# Editing a minibinder against a Eubacteriales methyltransferase

Target, a methyltransferase from Eubacteriales (possibly a single domain): MEENSYEKLLNINTTGEELWSDKIAHYHPYQATLYQALDILFEEYSIKESDYIVDFGCGKGRLNFYINYFFKANVVGVEMDERYYHDCLCNKENYLKKHKRSSNKIDFKCCFAQDYEINPLENKFYFFNPFSVQIFRKIIDNILNSVYENERKI

Starting design, a 70-residue minibinder: NREERLEKAKEVAEDAIEAYEEFVEEAKKLKKKKKDEEEEERLRAIYESPGFRAFFDPKNGIALIEFNLN

The two are predicted to dock like this:
Amino acid sequence: MEENSYEKLLNINTTGEELWSDKIAHYHPYQATLYQALDILFEEYSIKESDYIVDFGCGKGRLNFYINYFFKANVVGVEMDERYYHDCLCNKENYLKKHKRSSNKIDFKCCFAQDYEINPLENKFYFFNPFSVQIFRKIIDNILNSVYENERKI
Amino acid sequence: NREERLEKAKEVAEDAIEAYEEFVEEAKKLKKKKKDEEEEERLRAIYESPGFRAFFDPKNGIALIEFNLN
């Protein structure tokens, strides 16, 4: 299935910035994960409806809508750029106009990836290049601290 | 005991970080190679280790990681 066919199916717009100027896009390297790459990933990696996935650096939210549509799973997208965050909210509104889903399964947070507070149910974590190893380490520390804190309280 | 579980969690973290470092290095190498090389498909893999499971696709810059620390 081609990129545009997925966008129409999901009723979203997550393609590269083509709005007022391609020159602005050259200075702000936004890129969504190709739908073909997501197809390959999820043919080899199982997602259950009961899963809670975190999409670090979600951009305009493509992964959120893909996972919710095909697997009915829970996904939160984390994005530090307010412009992309607002695009996520618009895409969510449009997605739900076309698809009857529970809106509380699709969520977005506007913050740095390393500042996201991990929910104890969240156990699958998606990373899109070019996250540095240093940022990845901070995120891993947060994940493990969440497990440690819950264990102590219980 | 709790101290033992915390130490094991730190070991899993370092294993995951090491695997991610390899993924990043492979992604950098693919940026420098000719785009018509056939080795790209061979680099996609499920990585399994005690404590976590991951899918890496260095060509597309994708990592999906699941932790099992129980």

The site combines a target strand, Lys124 to Phe128, with helical surfaces around Leu41 and from Val133 to Arg152. The binder's third strand pairs with the target strand through backbone hydrogen bonds, while its first helix lies along the Val133 to Arg152 surface. All structures and effects on binding described here come from computation, with no experiment behind them. Each round is compared with the parent sequence, the best design up to that point.

## Round 1: A16S/V24I/I65T

With A16S/V24I/I65T, predicted binding is far weaker, and the variant cannot be placed reliably on the target. In the parent sequence, binder Ile65 pairs with the backbone of target Phe125 and rests against Phe127 and Phe136. Binder Ala16 and Val24 only graze the target. Putting threonine's hydroxyl among aromatic rings may be costly, although the three edits cannot be separated. None is kept.

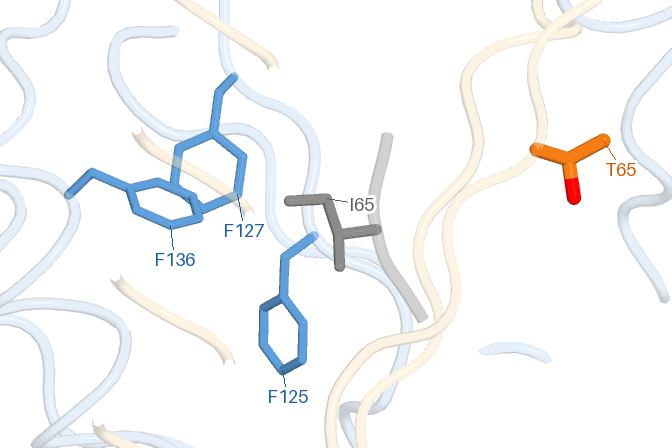
I65T laid onto the parent's pose near target Phe125, Phe127 and Phe136, with the old side chain gray, the new one orange and target residues blue. Only one of the repeated predictions is pictured each time, with dashes for its possible hydrogen bonds; the description keeps to bonds found in a majority of the models.

## Round 2: A9I/F55Y

A9I/F55Y is predicted to be helpful. On the binder's first helix, Ala9 scarcely reaches target Leu144, whereas isoleucine meets both Leu144 and Tyr148. Binder Tyr55 retains the phenylalanine's contacts with target Leu41, Glu44 and Tyr45. Fuller coverage of the hydrophobic helix face is a plausible explanation, but neither edit is tested alone. Both enter the parent sequence.

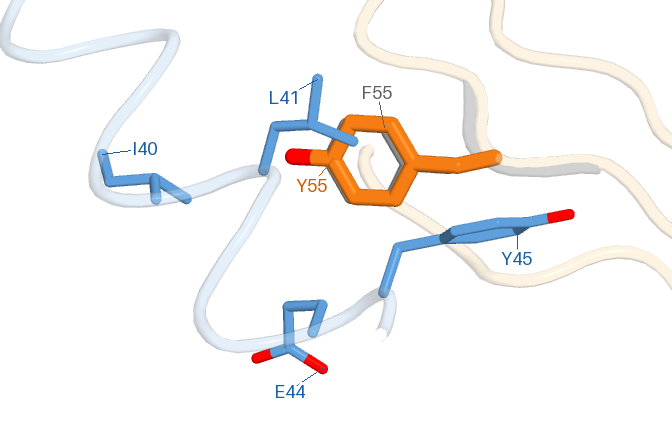
F55Y beside target Ile40, Leu41, Glu44 and Tyr45.

## Round 3: A13K/K32R

A13K/K32R leaves predicted binding essentially unchanged. Binder Ala13 has only marginal contact with target Ile140 and Leu144, while the longer lysine lies against Leu144 and forms a salt bridge with Asp141. Neither residue at binder position 32 engages the target. The new ion pair brings no evident gain, perhaps because water competes for exposed charges, and the parent sequence stands.

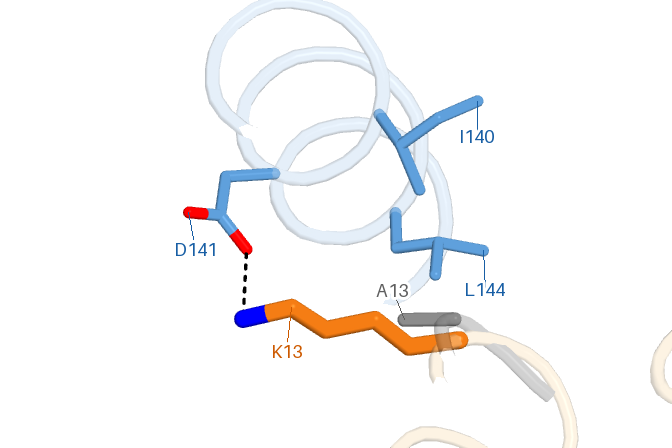
A13K with target Ile140, Asp141 and Leu144.

## Round 4: I9L/I17Q/A54I

Predicted binding is about the same after I9L/I17Q/A54I. Binder Leu9 keeps target Tyr148 but loses Leu144. Binder Gln17 trades the isoleucine's contact with target Phe136 for Val133, and adds a hydrogen bond to its existing neighbor Arg137. Binder position 54 loses a faint contact with target Tyr45. Gains and losses may cancel, and the edits are not carried forward.

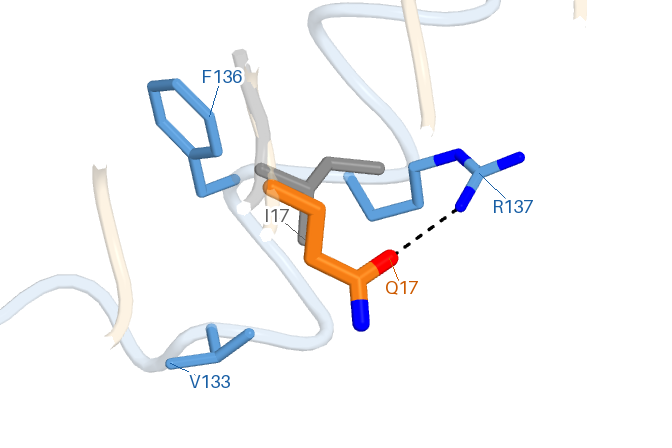
I17Q with target Val133, Phe136 and Arg137.

## Round 5: R5L/A13K/E26A

R5L/A13K/E26A gives stronger predicted binding. Binder Arg5 makes a salt bridge with target Glu151 and hydrogen bonds to the backbone of Val147 and Tyr148. Leucine gives these up but stays against Tyr148 and Glu151. Binder Lys13 again reaches target Asp141 and Leu144, and position 26 remains off the interface. Elsewhere, binder Glu66 gains a salt bridge with target Lys124 and closer contact with Tyr45.

Since A13K made no clear difference in round 3, the gain may come from leucine's nonpolar fit, from alanine favoring the binder's helix, or from the combination. All three edits are kept.

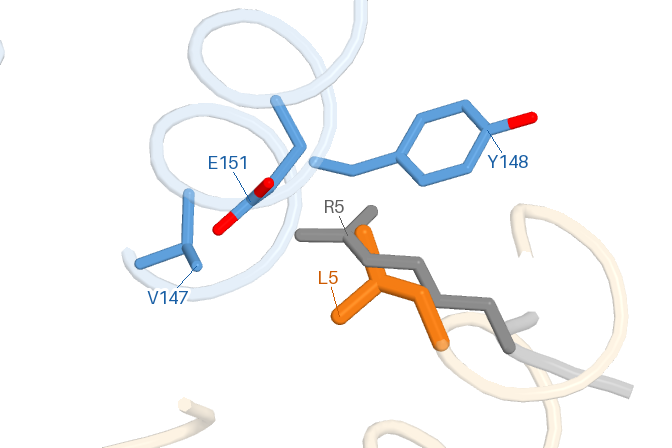
R5L next to target Val147, Tyr148 and Glu151.

## Round 6: I17W/A63L/I65W

I17W/A63L/I65W is predicted to be harmful. Binder Trp17 retains target Arg137 but loses Phe136. On the binder's third strand, Leu63 and Trp65 preserve the backbone pairing and the existing aromatic contacts without adding partners. Binder Glu21 also loses target Val133, and the Glu66 salt bridge with target Lys124 disappears. The extra bulk may crowd the interface, and the parent sequence is retained.

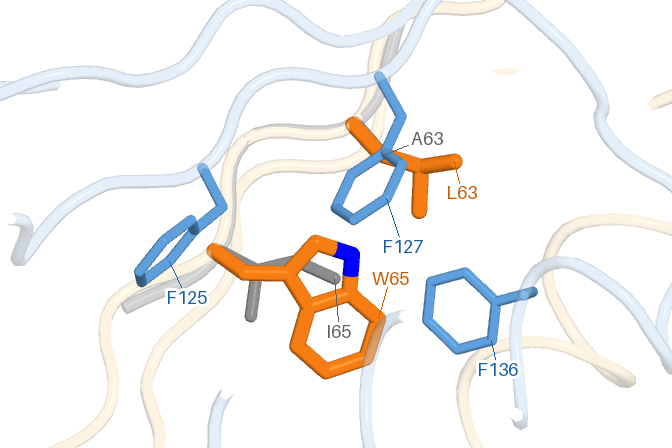
I65W and A63L with target Phe125, Phe127 and Phe136.

## Round 7: R2W/E66Y

Predicted binding is reduced by R2W/E66Y. Binder Arg2 hydrogen bonds to target Tyr148, despite sitting near the like charge of Arg152. Tryptophan leaves Tyr148 and rests against Glu151 and Arg152. Binder Tyr66 touches target Asn123 and Lys124 but lacks the glutamate's hydrogen bond to Tyr45 and salt bridge with Lys124. The rings probably compensate poorly for these polar interactions, and both edits are dropped.

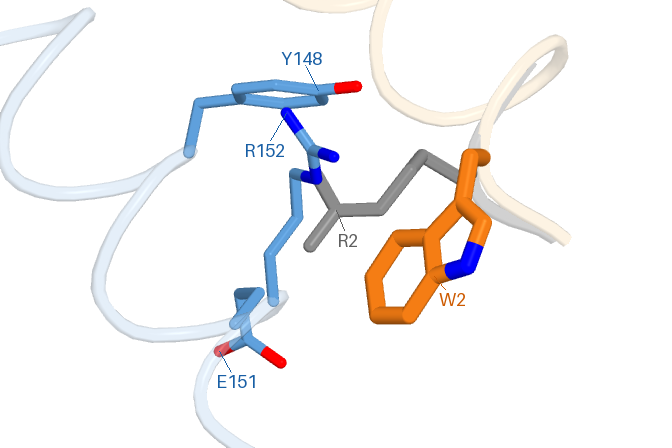
R2W with target Tyr148, Glu151 and Arg152.

## Round 8: L64A/I65V

L64A/I65V is predicted to be harmless, though no improvement. Binder Leu64 nestles among target Leu41, Tyr45, Lys124, Phe125 and Tyr126, of which alanine keeps only Tyr45. Binder Val65 maintains the backbone pairing and target Phe127, exchanging Phe136 for side-chain contact with Phe125. The contacts do not explain why so much lost packing is tolerated. The parent sequence stays as it is.

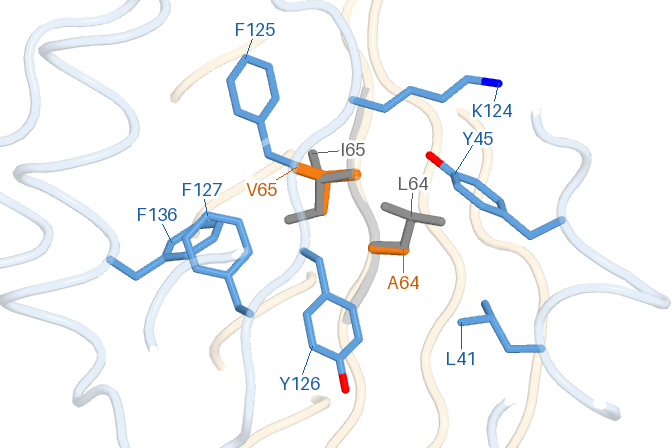
L64A and I65V among target Leu41, Tyr45, Lys124 to Phe127, and Phe136.

## Round 9: I62W

The single edit I62W makes predicted binding much weaker. Binder Ile62 fits against target Thr33, Ala37 and Tyr126. Tryptophan keeps Tyr126 but shifts toward Leu41 and Phe128. Its binder neighbors lose contacts too: Asn60 with target Ala37, Ala63 with Phe127, and Leu64 with Leu41. The indole appears too large for this space, disturbing the strand around it, and is not adopted.

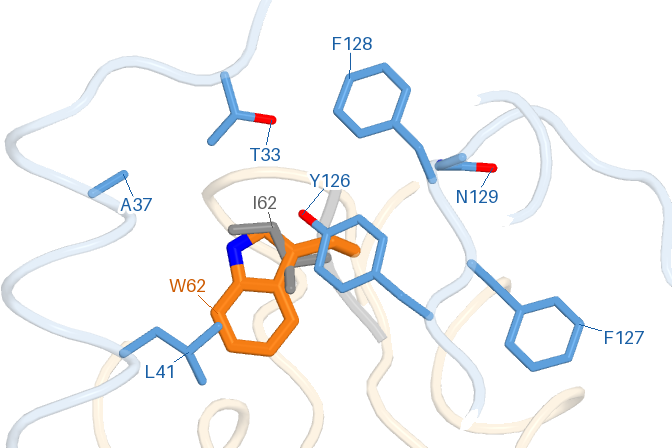
I62W amid target Thr33, Ala37, Leu41 and Tyr126 to Asn129.

## Round 10: L5E/F23E

L5E/F23E sharply reduces predicted binding. Binder Glu5 stays against target Tyr148 and forms a salt bridge with Arg152, but loses the leucine's contact with Glu151. Binder Phe23 touches target Pro130, whereas glutamate finds no lasting partner. Repulsion from target Glu151 or loss of the phenyl ring could outweigh the new ion pair. Neither edit is kept.

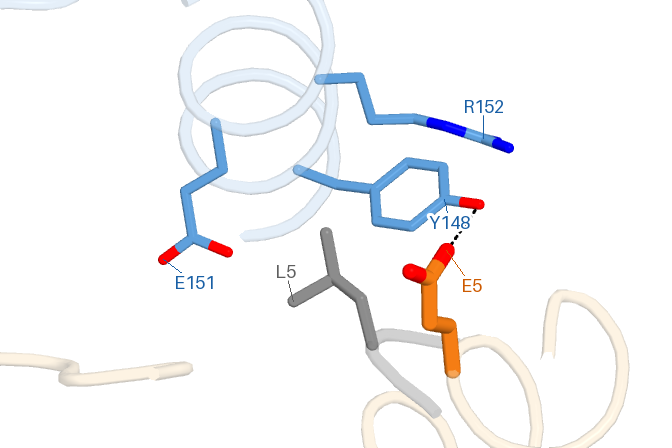
L5E near target Tyr148, Glu151 and Arg152.

## Round 11: V12A

With V12A, predicted binding is improved. Binder Val12 only brushes target Leu144, and alanine has no persistent contact. Elsewhere, binder Ile65 gains side-chain contact with target Phe125 as Phe67 loses it, binder Leu69 leaves target Val147, and the Glu66 salt bridge with target Lys124 is lost. These shifts offer no clear explanation, although alanine's greater helix propensity may contribute. V12A joins the parent sequence.

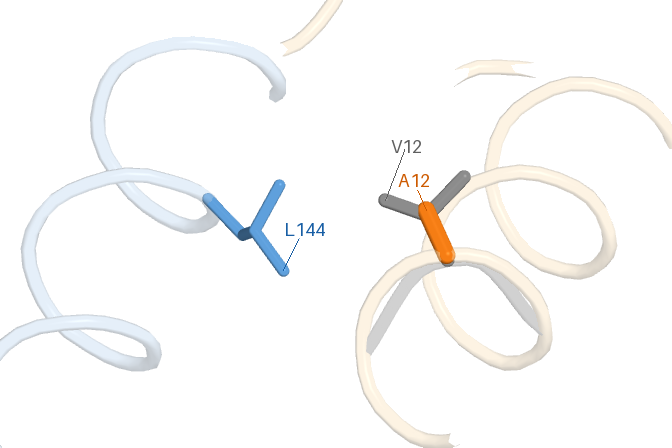
V12A beside target Leu144.

## Round 12: L5E/E21L/L64W

L5E/E21L/L64W is predicted to be very harmful. Binder Glu5 keeps target Tyr148 and again loses Glu151, this time without a salt bridge. Binder Leu21 touches target Val133 just as glutamate does. Binder Trp64 loses target Phe125 and reaches further in, to target Phe42, Ile47, Ile53 and Ile67. That reach may reflect crowding, but L5E also appears in the unfavorable round 10, so the cause is unresolved. The edits are discarded.

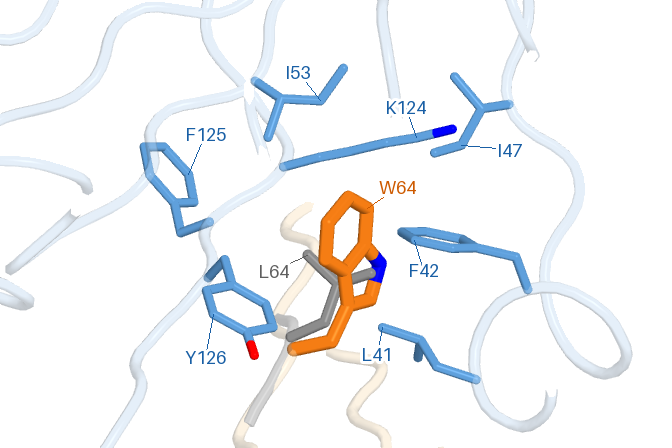
L64W surrounded by target Leu41, Phe42, Ile47, Ile53 and Lys124 to Tyr126.

## Round 13: R2I/G61W/E66W

After R2I/G61W/E66W, predicted binding is far weaker and no dependable binding arrangement emerges. In the parent sequence, binder Arg2 hydrogen bonds to the backbone of target Tyr148, Gly61 to that of Asn129, and Glu66 to Tyr45. The edits remove both polar side chains and place a large ring where glycine may be needed for close approach. Any of these could be responsible, and none is carried forward.

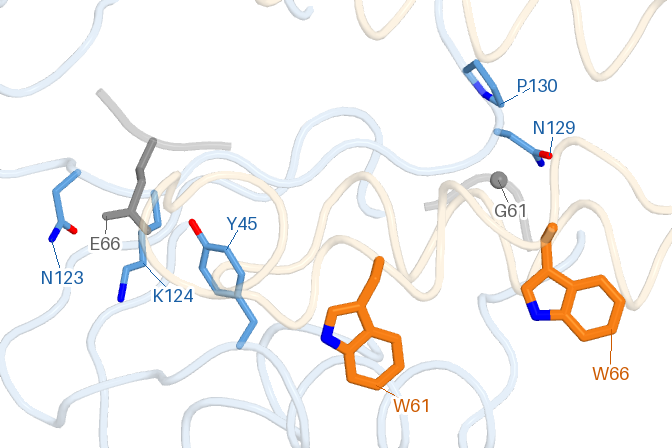
G61W and E66W laid onto the parent's pose, with target Tyr45, Asn123, Lys124, Asn129 and Pro130.

## Round 14: L64R

L64R alone greatly reduces predicted binding. Binder Arg64 retains target Tyr45 and Tyr126, hydrogen bonding to the latter, but loses Leu41 and Phe125 and brings its charge close to Lys124. Binder Glu66 also loses target Tyr45. Because alanine is tolerated here in round 8, the likely problem is a long, positive side chain in a largely hydrophobic pocket, more than lost packing. Leucine remains.

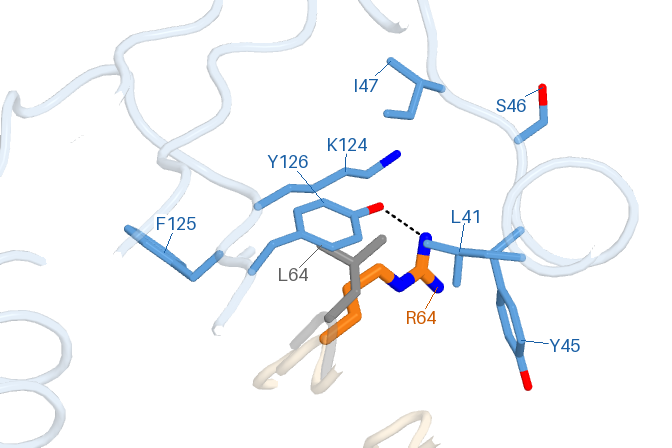
L64R with target Leu41, Tyr45 to Ile47, and Lys124 to Tyr126.

## Round 15: E14K

Predicted binding is effectively unchanged by E14K. Binder Glu14 forms a salt bridge with target Arg137 in the starting design, but has no stable partner in the current parent sequence, and lysine finds none either. This is consistent with an exposed position where charge matters little. The edit is not retained.

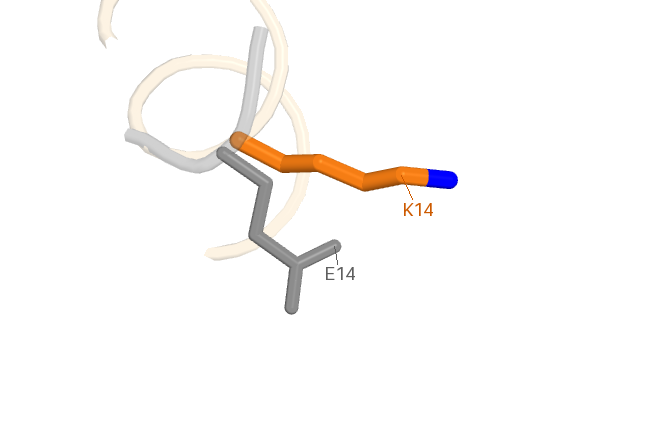
E14K, with no target residue close enough to be drawn.

## Round 16: R2I/R53M/F67W

R2I/R53M/F67W yields much weaker predicted binding. Binder Ile2 touches target Tyr148 and Arg152 but lacks the arginine's hydrogen bond. Binder Met53 stays against target Tyr45, while binder Ile46 and Tyr55 lose that residue. Binder Trp67 adds target Phe125 to the phenylalanine's partners Ile140, Ile143 and Leu144. The lost hydrogen bond and looser packing around Tyr45 may both contribute, and the parent sequence stands.

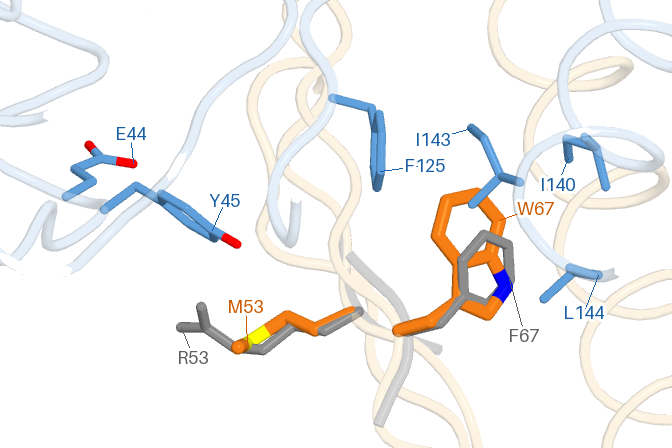
F67W and R53M with target Glu44, Tyr45, Phe125, Ile140, Ile143 and Leu144.

## The resulting design

The best design overall comes from round 11 and carries R5L/A9I/V12A/A13K/E26A/F55Y. Its predicted binding is far stronger than that of the starting design, and its interface is modelled with confidence.

Final sequence: NREELLEKIKEAKEDAIEAYEEFVEAAKKLKKKKKDEEEEERLRAIYESPGFRAYFDPKNGIALIEFNLN

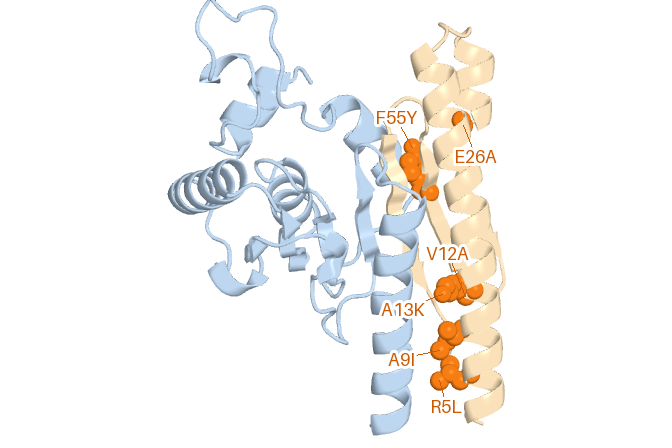
The whole final complex, with the target pale blue, the binder pale orange and side chains that differ from the start as orange spheres.

## What the target wants from a binder

The predictions favor a binder strand whose positions 61, 63 and 65 pair with the backbone of target Asn129, Phe127 and Phe125. The favored designs have glycine at 61, alanine at 63, modest nonpolar side chains at 62, 64 and 65, and Phe67 against target Ile140, Ile143 and Leu144. Binder Glu66 hydrogen bonds to target Tyr45, which binder Ile46, Arg53 and Tyr55 also cover.

Along the binder's first helix, the predictions favor aliphatic residues at 5, 6 and 9 against target Tyr148, and alanine at 12. Binder Ile17, Tyr20 and Phe23 cover the target surface from Pro130 to Arg137. Binder Arg2 supplies a hydrogen bond, and Lys13 a salt bridge whose own benefit is unproven.

The clearest edits to avoid are tryptophan at binder position 62 and arginine at 64, each predicted to be very harmful alone. Evidence from combined edits also argues against further tryptophans on that strand, threonine at 65, glutamate at 5 or 23, and replacing Arg2 or Glu66 with hydrophobic residues. Across these predictions, side chains that fit the available space fare better than those that merely add contacts.